The binder, an antibody Fv, covers a patch of helices and short loops on a helix-turn-helix transcriptional regulator from Spirochaetales. This surface mixes acidic, polar and hydrophobic side chains.

Target sequence: MSYQKDFIANLKYYRSQKGYSQAKLAEACNCQPGTIGCIECGRQFPSFELLFKISDVLEINPADLFLRNASNSLFETRKIMQDEFVAYVENFVKEKF

Starting design: VH: EVQLVESGGGLVQPGGSLRLSCAASEFTLSFYAMSWVRQAPGKGLEWVSVIRLLGTTYYADSVKGRFTISRDNSKNTLYLQMNSLRAEDTGVYYCARTYRGYLEYWGQGTLVTVSS VL: DIQMTQSPSSLSASVGDRVTITCQASQDIYNNVNWYQQKPGKAPKLLIFDASSLETGVPSRFSASGSGTDFTFTISSLQPEDIATYYCHQSLGPPRTFGQGTRLEIK

In silico complex, binder last:
Amino acid sequence: MSYQKDFIANLKYYRSQKGYSQAKLAEACNCQPGTIGCIECGRQFPSFELLFKISDVLEINPADLFLRNASNSLFETRKIMQDEFVAYVENFVKEKF
Amino acid sequence: EVQLVESGGGLVQPGGSLRLSCAASEFTLSFYAMSWVRQAPGKGLEWVSVIRLLGTTYYADSVKGRFTISRDNSKNTLYLQMNSLRAEDTGVYYCARTYRGYLEYWGQGTLVTVSS
Amino acid sequence: DIQMTQSPSSLSASVGDRVTITCQASQDIYNNVNWYQQKPGKAPKLLIFDASSLETGVPSRFSASGSGTDFTFTISSLQPEDIATYYCHQSLGPPRTFGQGTRLEIK
């Protein structure tokens, strides 16, 4: 799926920018040592819980992991995607609580 | 547009307490890391504290044990509880929305003066 | 803690001059450097993030470069409204320290 490819590319970028190995990010997210590796190779999807832990550790908006061409038109695309994704997540959280 | 408005600053004696507030509008505060940065009169910027998305907090060594960063998601408001205040805590306190550690949007600041 | 050593501490230049400010990190911070402008009596404003990315609405005369430990900030043609103090800032990890600042004045 194209969104999985974007997610993997963004995760690799943000993880590497902060100097995390896959194992170190897994440790920081308190998940199994191989989990980030499995996600980045395409064998797993993160749960919503793990998605939020990754976003917390990297201090990004969860929507940033789904941006297309993050390295090229990052700022404009990031803002549009953040607004749409944030609205979706807000509605989901309101429905659960 | 993203807005951040600090309040709660004022004059306080050494050893006193203040609680600063930062009201956020046009975004949901709980989906971002949020930071406090301060500036003593005539001095540079000093990073104070951050609260991350899931509630993890970090503090500058100069304020650890005395200051507590927190938020109330229902009010979309960030707080800084400042206890055991010292003269060197005097300055303007800014809140900022944080993204990958950098400070995208800043409030206007609120002045804290700690003196006898 | 990561130390950010910024130079010069103050600088005076003429309108139209090229201005360069440098910042050195005490360890590798990759591209986790940001630059802020603070005009007298105002809150700081983000100009540049991720070492070289220009924030929306920031004039193109502002630029920056570097990676690892050595970073530069440049104003290609100084304008009167650029009177401010400029700060570099590391965003790799808490505590996210600032450089000491550079006060820029017009001759």

Nothing here is measured: the structures are predicted, and each verdict on binding reflects how a model rates the interface. Binder residues carry H: for the heavy chain or L: for the light chain, and target residues have no prefix. Numbering runs sequentially along each chain, without an antibody numbering scheme.

At the start, the heavy chain meets the stretch from Phe52 to Asp64, while the light chain mainly meets Gln17 to Gly19. Each round mutates the best design so far and is compared with it.

Problem: What happens when H:Arg52 to Trp puts an aromatic ring in CDR-H2?

Solution: The design ranks worse. Arginine lies against Asp56 and Glu59, forming a salt bridge with Asp56. Tryptophan touches both, adds Val57 and hydrogen bonds to Glu59, but the bridge is gone and the pose shifts. This acidic patch probably prefers a positive charge.

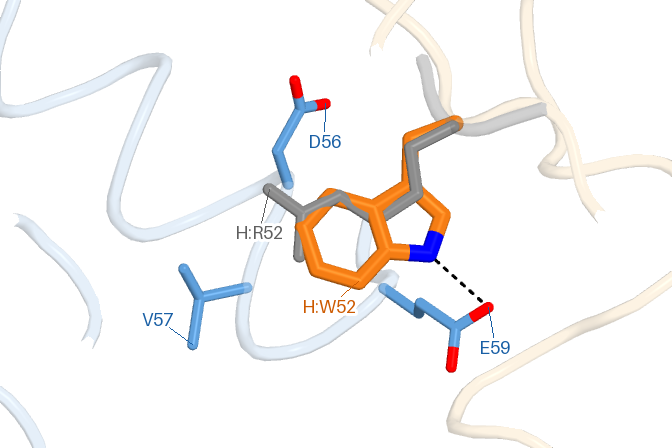
H:Arg52 to Trp near Asp56, Val57 and Glu59, with the old binder laid onto the new pose, the old side chain gray, the new one orange and target residues blue. Dashes in these pictures mark polar contacts in a single prediction; a bond that most other predictions lack is treated as absent in the text.

Problem: How does H:Arg52 to Pro fare?

Solution: It ranks far worse, and the model cannot place the binder reliably. Proline offers Asp56 no charge and may also distort the loop.

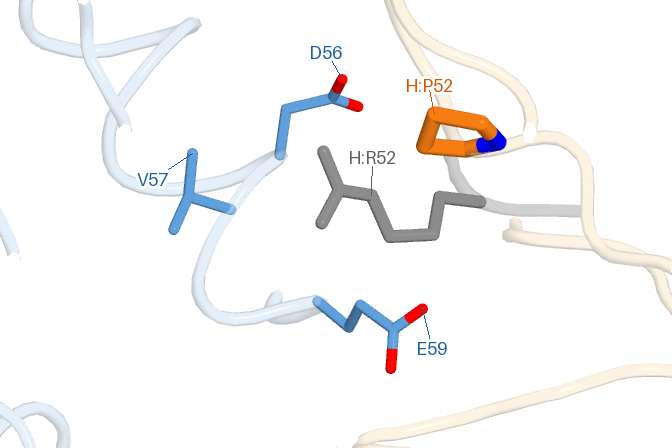
H:Arg52 to Pro, with Asp56, Val57 and Glu59.

Problem: What comes of pairing H:Leu53 to Tyr with H:Tyr99 to Asp?

Solution: The pair ranks worse. In CDR-H2, tyrosine reaches Ser55 and Pro62 but loses leucine's backbone hydrogen bond to Asp56. In CDR-H3, aspartate gives up contact with Ile60 and Arg78 and replaces a hydrogen bond to Asp64 with a nearby like charge. Repulsion is plausible, though either mutation could be responsible.

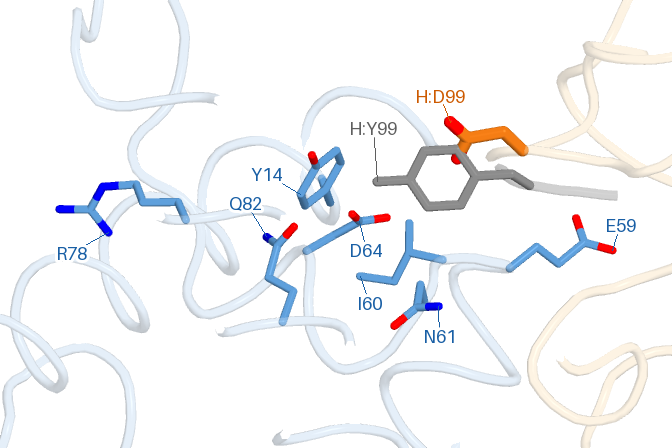
H:Tyr99 to Asp, with Ile60, Asp64 and Arg78 among the surrounding residues.

Problem: What does H:Ala33 to Arg do in CDR-H1?

Solution: A worse ranking follows. Alanine rests against Glu59. Arginine adds contact with Ile60 and hydrogen bonds to the backbones of Ser55 and Ile60, yet forms no salt bridge. Across the interface, L:Asn32 loses its hydrogen bond to Lys18, so the longer side chain may disturb the overall fit.

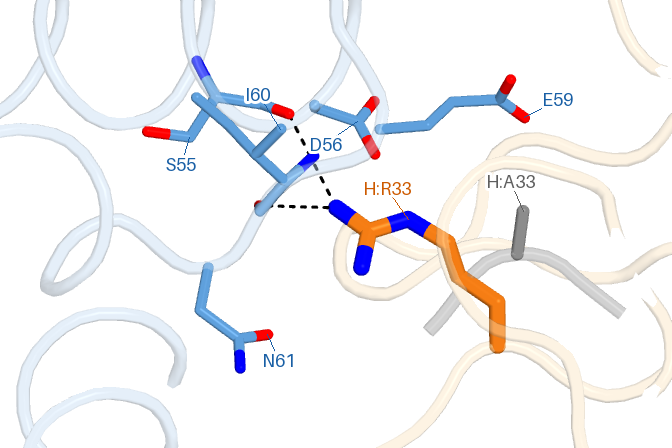
H:Ala33 to Arg near Ser55, Glu59 and Ile60.

Problem: How does CDR-H3 respond to H:Arg100 to Leu?

Solution: The design ranks about the same and is not kept. Both side chains lie against Tyr14 and Ile60, and leucine also touches Lys18. The hydrogen bonds to Lys18 and Glu59 survive because they come from the binder's backbone. Arginine's charge seems to contribute little here.

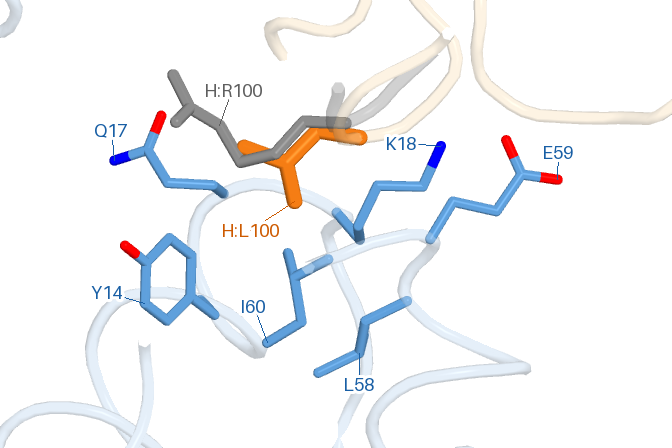
H:Arg100 to Leu near Tyr14, Lys18, Glu59 and Ile60.

Problem: What follows from H:Leu54 to Asn in CDR-H2?

Solution: This ranks far worse, with no dependable binding geometry predicted. Leucine sits against Phe52, Lys53 and Asp56, and its backbone hydrogen bonds to Asp56. Polar asparagine is probably a poor cover for this partly hydrophobic helix face.

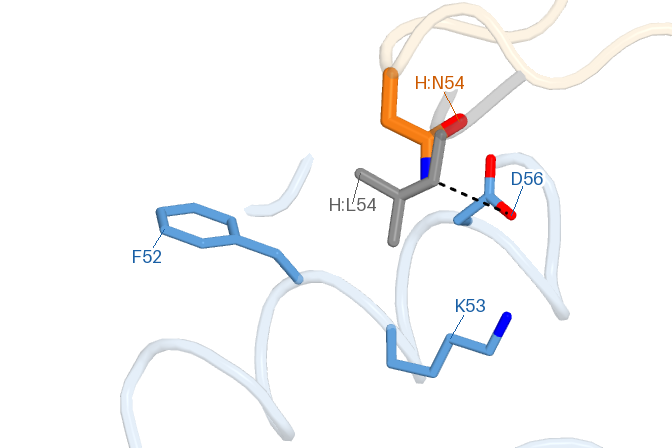
H:Leu54 to Asn, with Phe52, Lys53 and Asp56.

Problem: What if L:Tyr30 to Trp is combined with L:Arg96 to Leu?

Solution: The combination ranks far worse, and the model settles on no trustworthy complex. The CDR-L1 tyrosine had touched Gly19, and the CDR-L3 arginine had formed a salt bridge with Glu59. Losing that charge is a likely cause, but the larger ring could also matter.

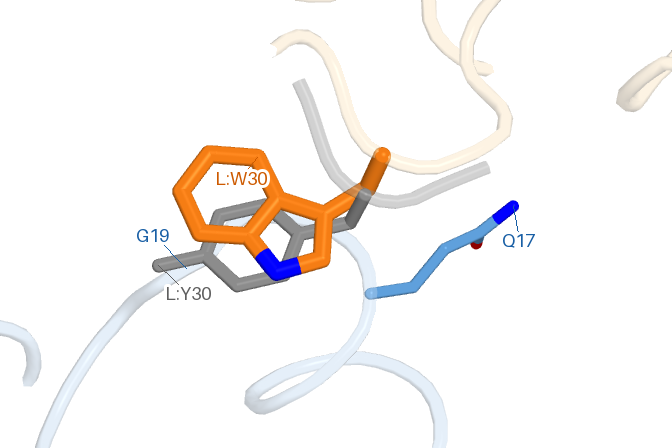
L:Tyr30 to Trp, with Gln17 and Gly19.

Problem: How does L:Tyr30 to Leu do on its own?

Solution: It ranks better and becomes the best design so far. Tyrosine lay against Gly19, whereas leucine only brushes Ser16 through Gly19, and L:Asp50 loses its hydrogen bond to Gln17. The contacts do not explain the gain.

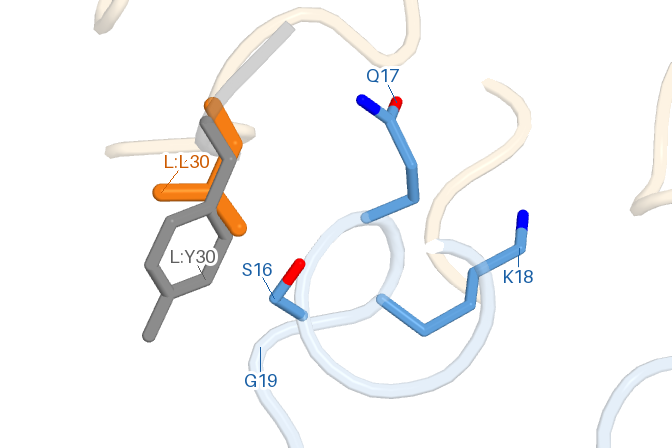
L:Tyr30 to Leu beside Ser16, Gln17, Lys18 and Gly19.

Problem: What is the effect of H:Thr98 to Tyr in CDR-H3?

Solution: The ranking is far worse. Threonine grazes Glu59, while tyrosine finds no lasting contact with the target. H:Arg100 and H:Gly101 lose their backbone hydrogen bonds to Glu59, and H:Tyr99 leaves Ile60. The bulky ring probably pushes the loop out of position.

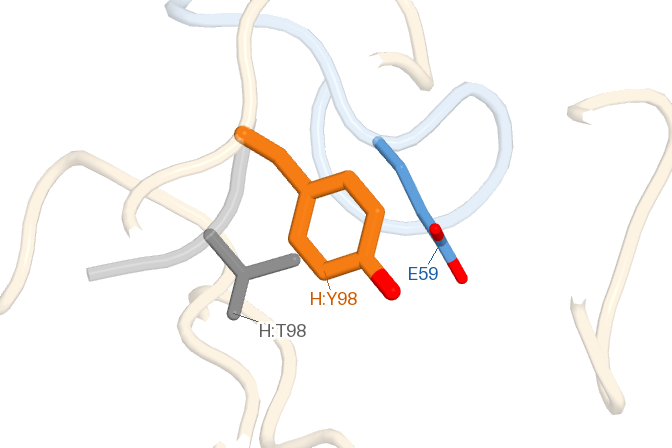
H:Thr98 to Tyr, with Glu59.

Problem: How do H:Arg100 to Asn and L:Glu55 to Gln fare together?

Solution: They rank better, and both are carried forward. Asparagine keeps arginine's contacts with Tyr14, Lys18, Glu59 and Ile60, and adds hydrogen bonds to Gln17 and the backbone of Leu58. Its short amide seems well matched to these polar groups. In CDR-L2, glutamate had skimmed Phe75 and glutamine makes no persistent contact. This round cannot divide the credit.

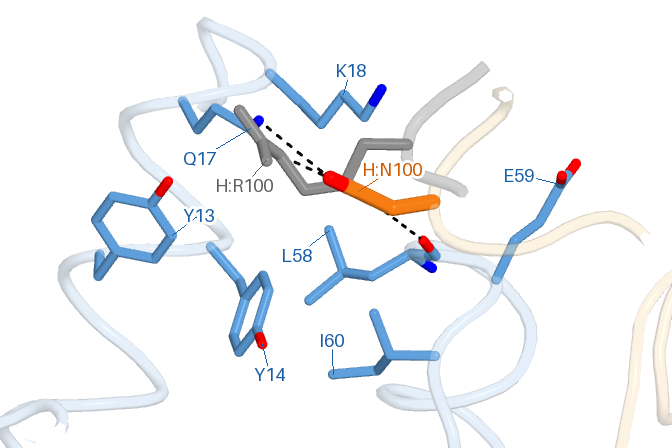
H:Arg100 to Asn near Tyr14, Gln17, Lys18, Leu58, Glu59 and Ile60.

Problem: What results from H:Arg52 to Ser, L:Ser53 to Thr and L:Arg96 to Lys?

Solution: The trio ranks far worse. Serine hydrogen bonds to Asp56 but loses arginine's salt bridge and its contact with Glu59. Lysine preserves the light chain's bridge to Glu59, and the CDR-L2 threonine gains a contact with Phe75. Given the earlier rounds, losing H:Arg52 is the leading suspect.

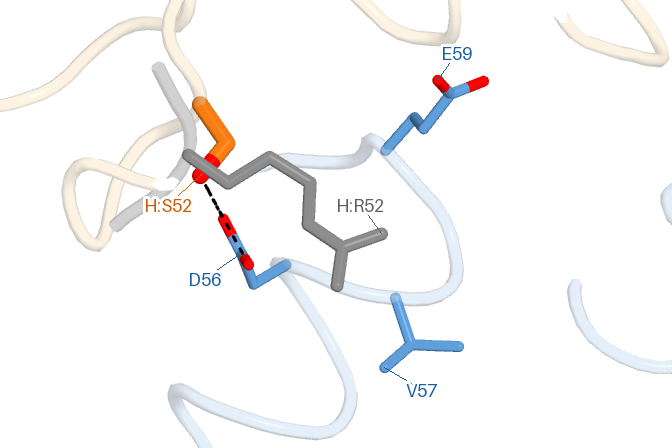
H:Arg52 to Ser, with Asp56, Val57 and Glu59.

Problem: What about H:Asn100 to Arg together with L:Leu30 to Asn?

Solution: Together they rank far worse. Restoring arginine removes the hydrogen bonds to Gln17 and Leu58. On the light chain, leucine had come to rest against Gln17, but asparagine merely grazes Ser16, and nearby L:Asn32 loses its hydrogen bonds to Gln17's backbone and Lys18. Both mutations may loosen the hold around Gln17.

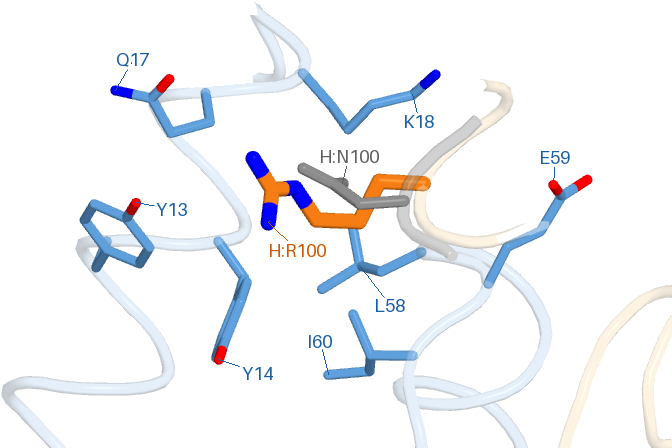
H:Asn100 to Arg near Tyr14, Gln17, Leu58 and Glu59.

Problem: Where does L:Leu30 to Phe leave the design?

Solution: It ranks about level, so leucine stays. Phenylalanine trades contact with Gln17 for contact with Gly19, where tyrosine once sat. Since this ring is tolerated, size alone is unlikely to explain leucine's earlier advantage over tyrosine.

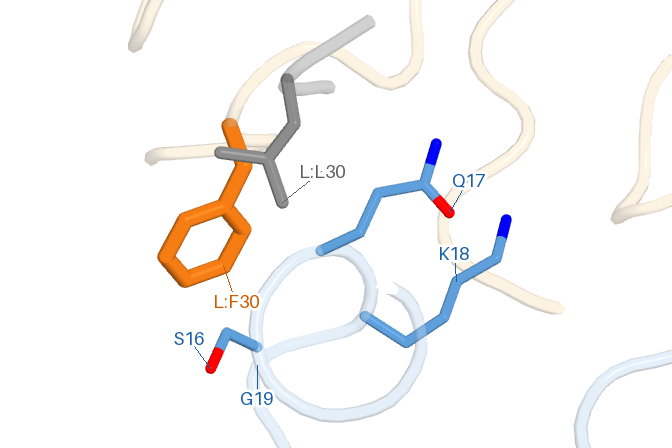
L:Leu30 to Phe beside Ser16, Gln17, Lys18 and Gly19.

Problem: What happens with H:Phe31 to Tyr, H:Tyr99 to His and L:Val33 to Ala?

Solution: The ranking hardly moves, and none is kept. In CDR-H1, tyrosine swaps contact with Val93 for Val86 and adds a hydrogen bond to Glu90. Histidine retains Ile60 and the hydrogen bond to Asp64, leaves Asn61 and bonds to Arg78. The light-chain position stays clear of the target. The mutations may each be neutral, or their effects may cancel.

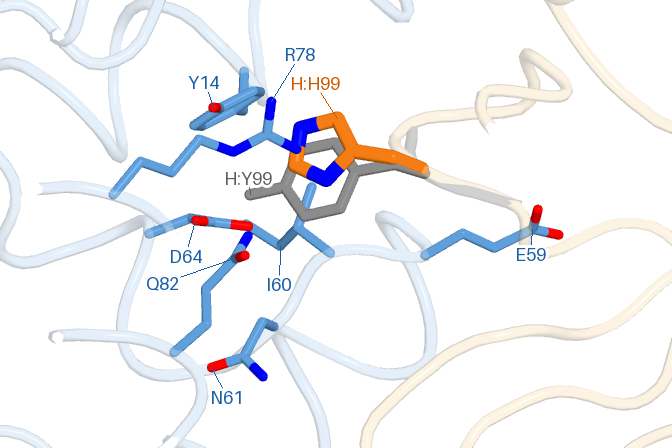
H:Tyr99 to His near Ile60, Asn61, Asp64 and Arg78, with the old binder laid onto the new pose.

Problem: How does the design respond to H:Tyr32 to Phe plus H:Arg52 to Leu?

Solution: It ranks far worse. Leucine still touches Asp56 and Glu59 but cannot form a salt bridge. In CDR-H1, phenylalanine loses tyrosine's faint contacts with Asn61, Val86 and Glu90. The mutations are not separated, but the result again suggests that covering the acids is no substitute for complementing their charge.

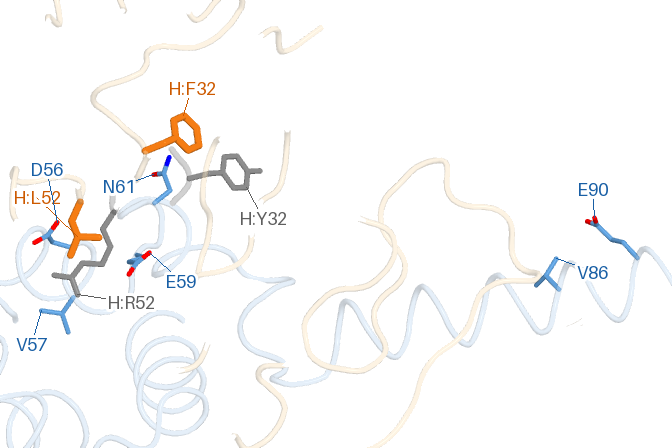
H:Arg52 to Leu and H:Tyr32 to Phe, with Asp56, Glu59, Asn61, Val86 and Glu90.

Problem: What does H:Asn100 to Leu do?

Solution: Leucine ranks worse. It keeps the backbone hydrogen bonds and nestles against Tyr14, Lys18 and Ile60, but cannot reproduce asparagine's bonds to Gln17 and Leu58. This single mutation shows that asparagine itself matters to the prediction, probably through its amide.

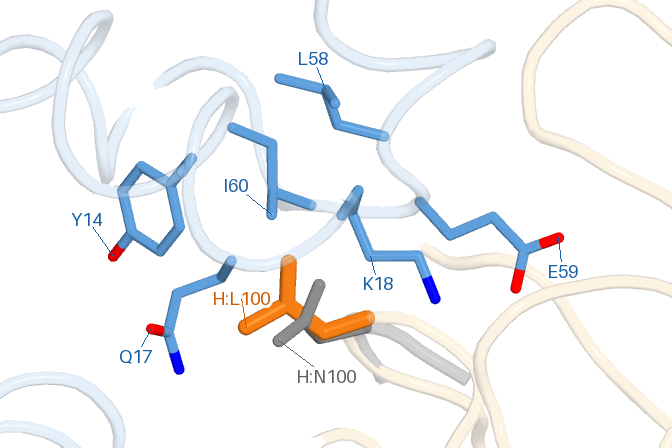
H:Asn100 to Leu near Tyr14, Gln17, Lys18, Leu58 and Ile60.

Problem: What comes of H:Thr98 to Val, H:Tyr99 to His and L:Pro94 to His?

Solution: This set ranks better, and all three are kept. Valine, similar in size to threonine, makes firmer contact with Glu59. H:His99 keeps Ile60 and Asp64, leaves Asn61 and adds a hydrogen bond to Tyr14. In CDR-L3, L:His94 hydrogen bonds to Glu59, which proline did not reach. H:Arg52 moves its salt bridge from Asp56 to Glu59, and H:Asn100 lets go of Leu58 and Ile60. Fuller engagement of Glu59 may explain the gain, but no single mutation can claim it.

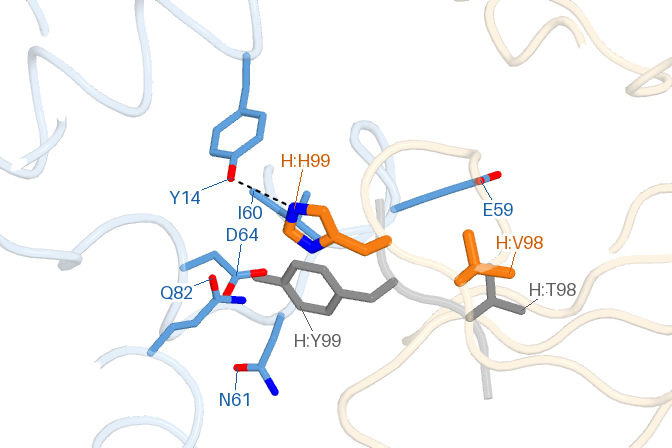
H:Tyr99 to His and H:Thr98 to Val near Tyr14, Glu59, Ile60 and Asp64.

Problem: How do H:Phe31 to Asn, L:Leu30 to Thr and L:Thr56 to Asn fare?

Solution: They rank far worse. Phenylalanine now lies against Phe52 and Pro62, and asparagine abandons both for Val86. Threonine skims only Gln17, where leucine brushed Ser16 through Gly19, while the CDR-L2 asparagine gains contact with Phe75. H:Asn100 also loses its bond to Gln17. Losing hydrophobic cover is a plausible cause, though it is not isolated.

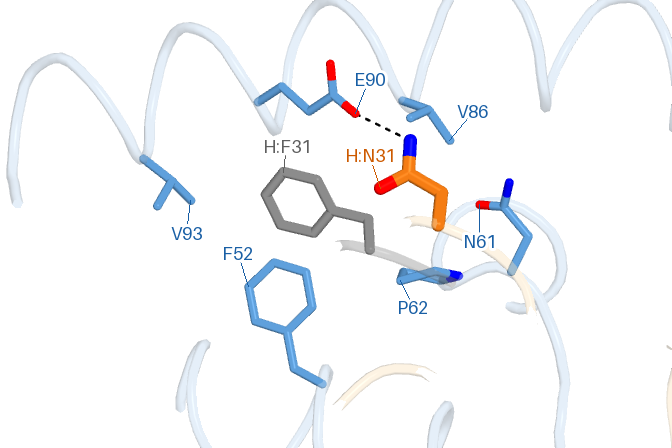
H:Phe31 to Asn, with Phe52, Pro62 and Val86 among the surrounding residues.

The best design overall comes from round 17 and ranks far better than the start, with a confidently predicted interface. It carries H:Thr98 to Val, H:Tyr99 to His, H:Arg100 to Asn, L:Tyr30 to Leu, L:Glu55 to Gln and L:Pro94 to His.

Final design: VH: EVQLVESGGGLVQPGGSLRLSCAASEFTLSFYAMSWVRQAPGKGLEWVSVIRLLGTTYYADSVKGRFTISRDNSKNTLYLQMNSLRAEDTGVYYCARVHNGYLEYWGQGTLVTVSS VL: DIQMTQSPSSLSASVGDRVTITCQASQDILNNVNWYQQKPGKAPKLLIFDASSLQTGVPSRFSASGSGTDFTFTISSLQPEDIATYYCHQSLGHPRTFGQGTRLEIK

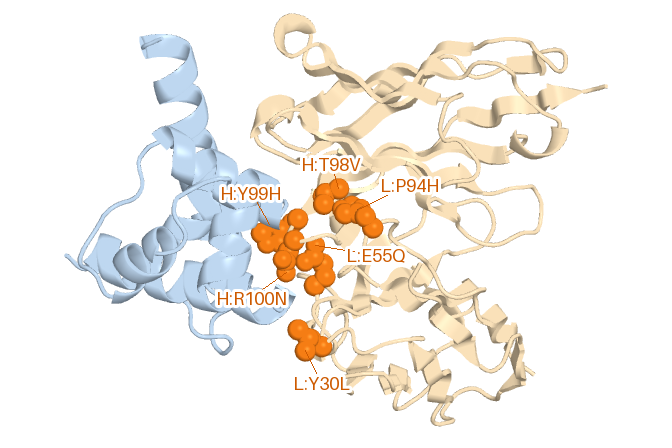
The whole final complex, with the target pale blue, the binder pale orange and side chains that differ from the start as orange spheres.

The predictions favor a binder that meets the acidic Asp56 and Glu59 with positive charges and hydrogen-bond donors: H:Arg52 and L:Arg96, joined by L:His94. Beside them, the surface around Phe52 and Pro62 appears to want hydrophobic cover from H:Leu54, H:Leu53 and H:Phe31. In CDR-H3, the favored pattern is a compact residue at H:98, a ring that can hydrogen bond to Asp64 at H:99, and asparagine at H:100, reaching Gln17 while its backbone holds Lys18 and Glu59. The polar L:Asn31, L:Asn32 and L:Asp50 also engage Gln17, and leucine or phenylalanine suits neighboring L:30.

The same predictions argue against replacing H:Arg52, making H:54 polar, or putting large side chains at H:33 or H:98. Less certainly, because these mutations came with others, they disfavor an acid facing Asp64, an uncharged L:96, and small polar residues at H:31 or L:30.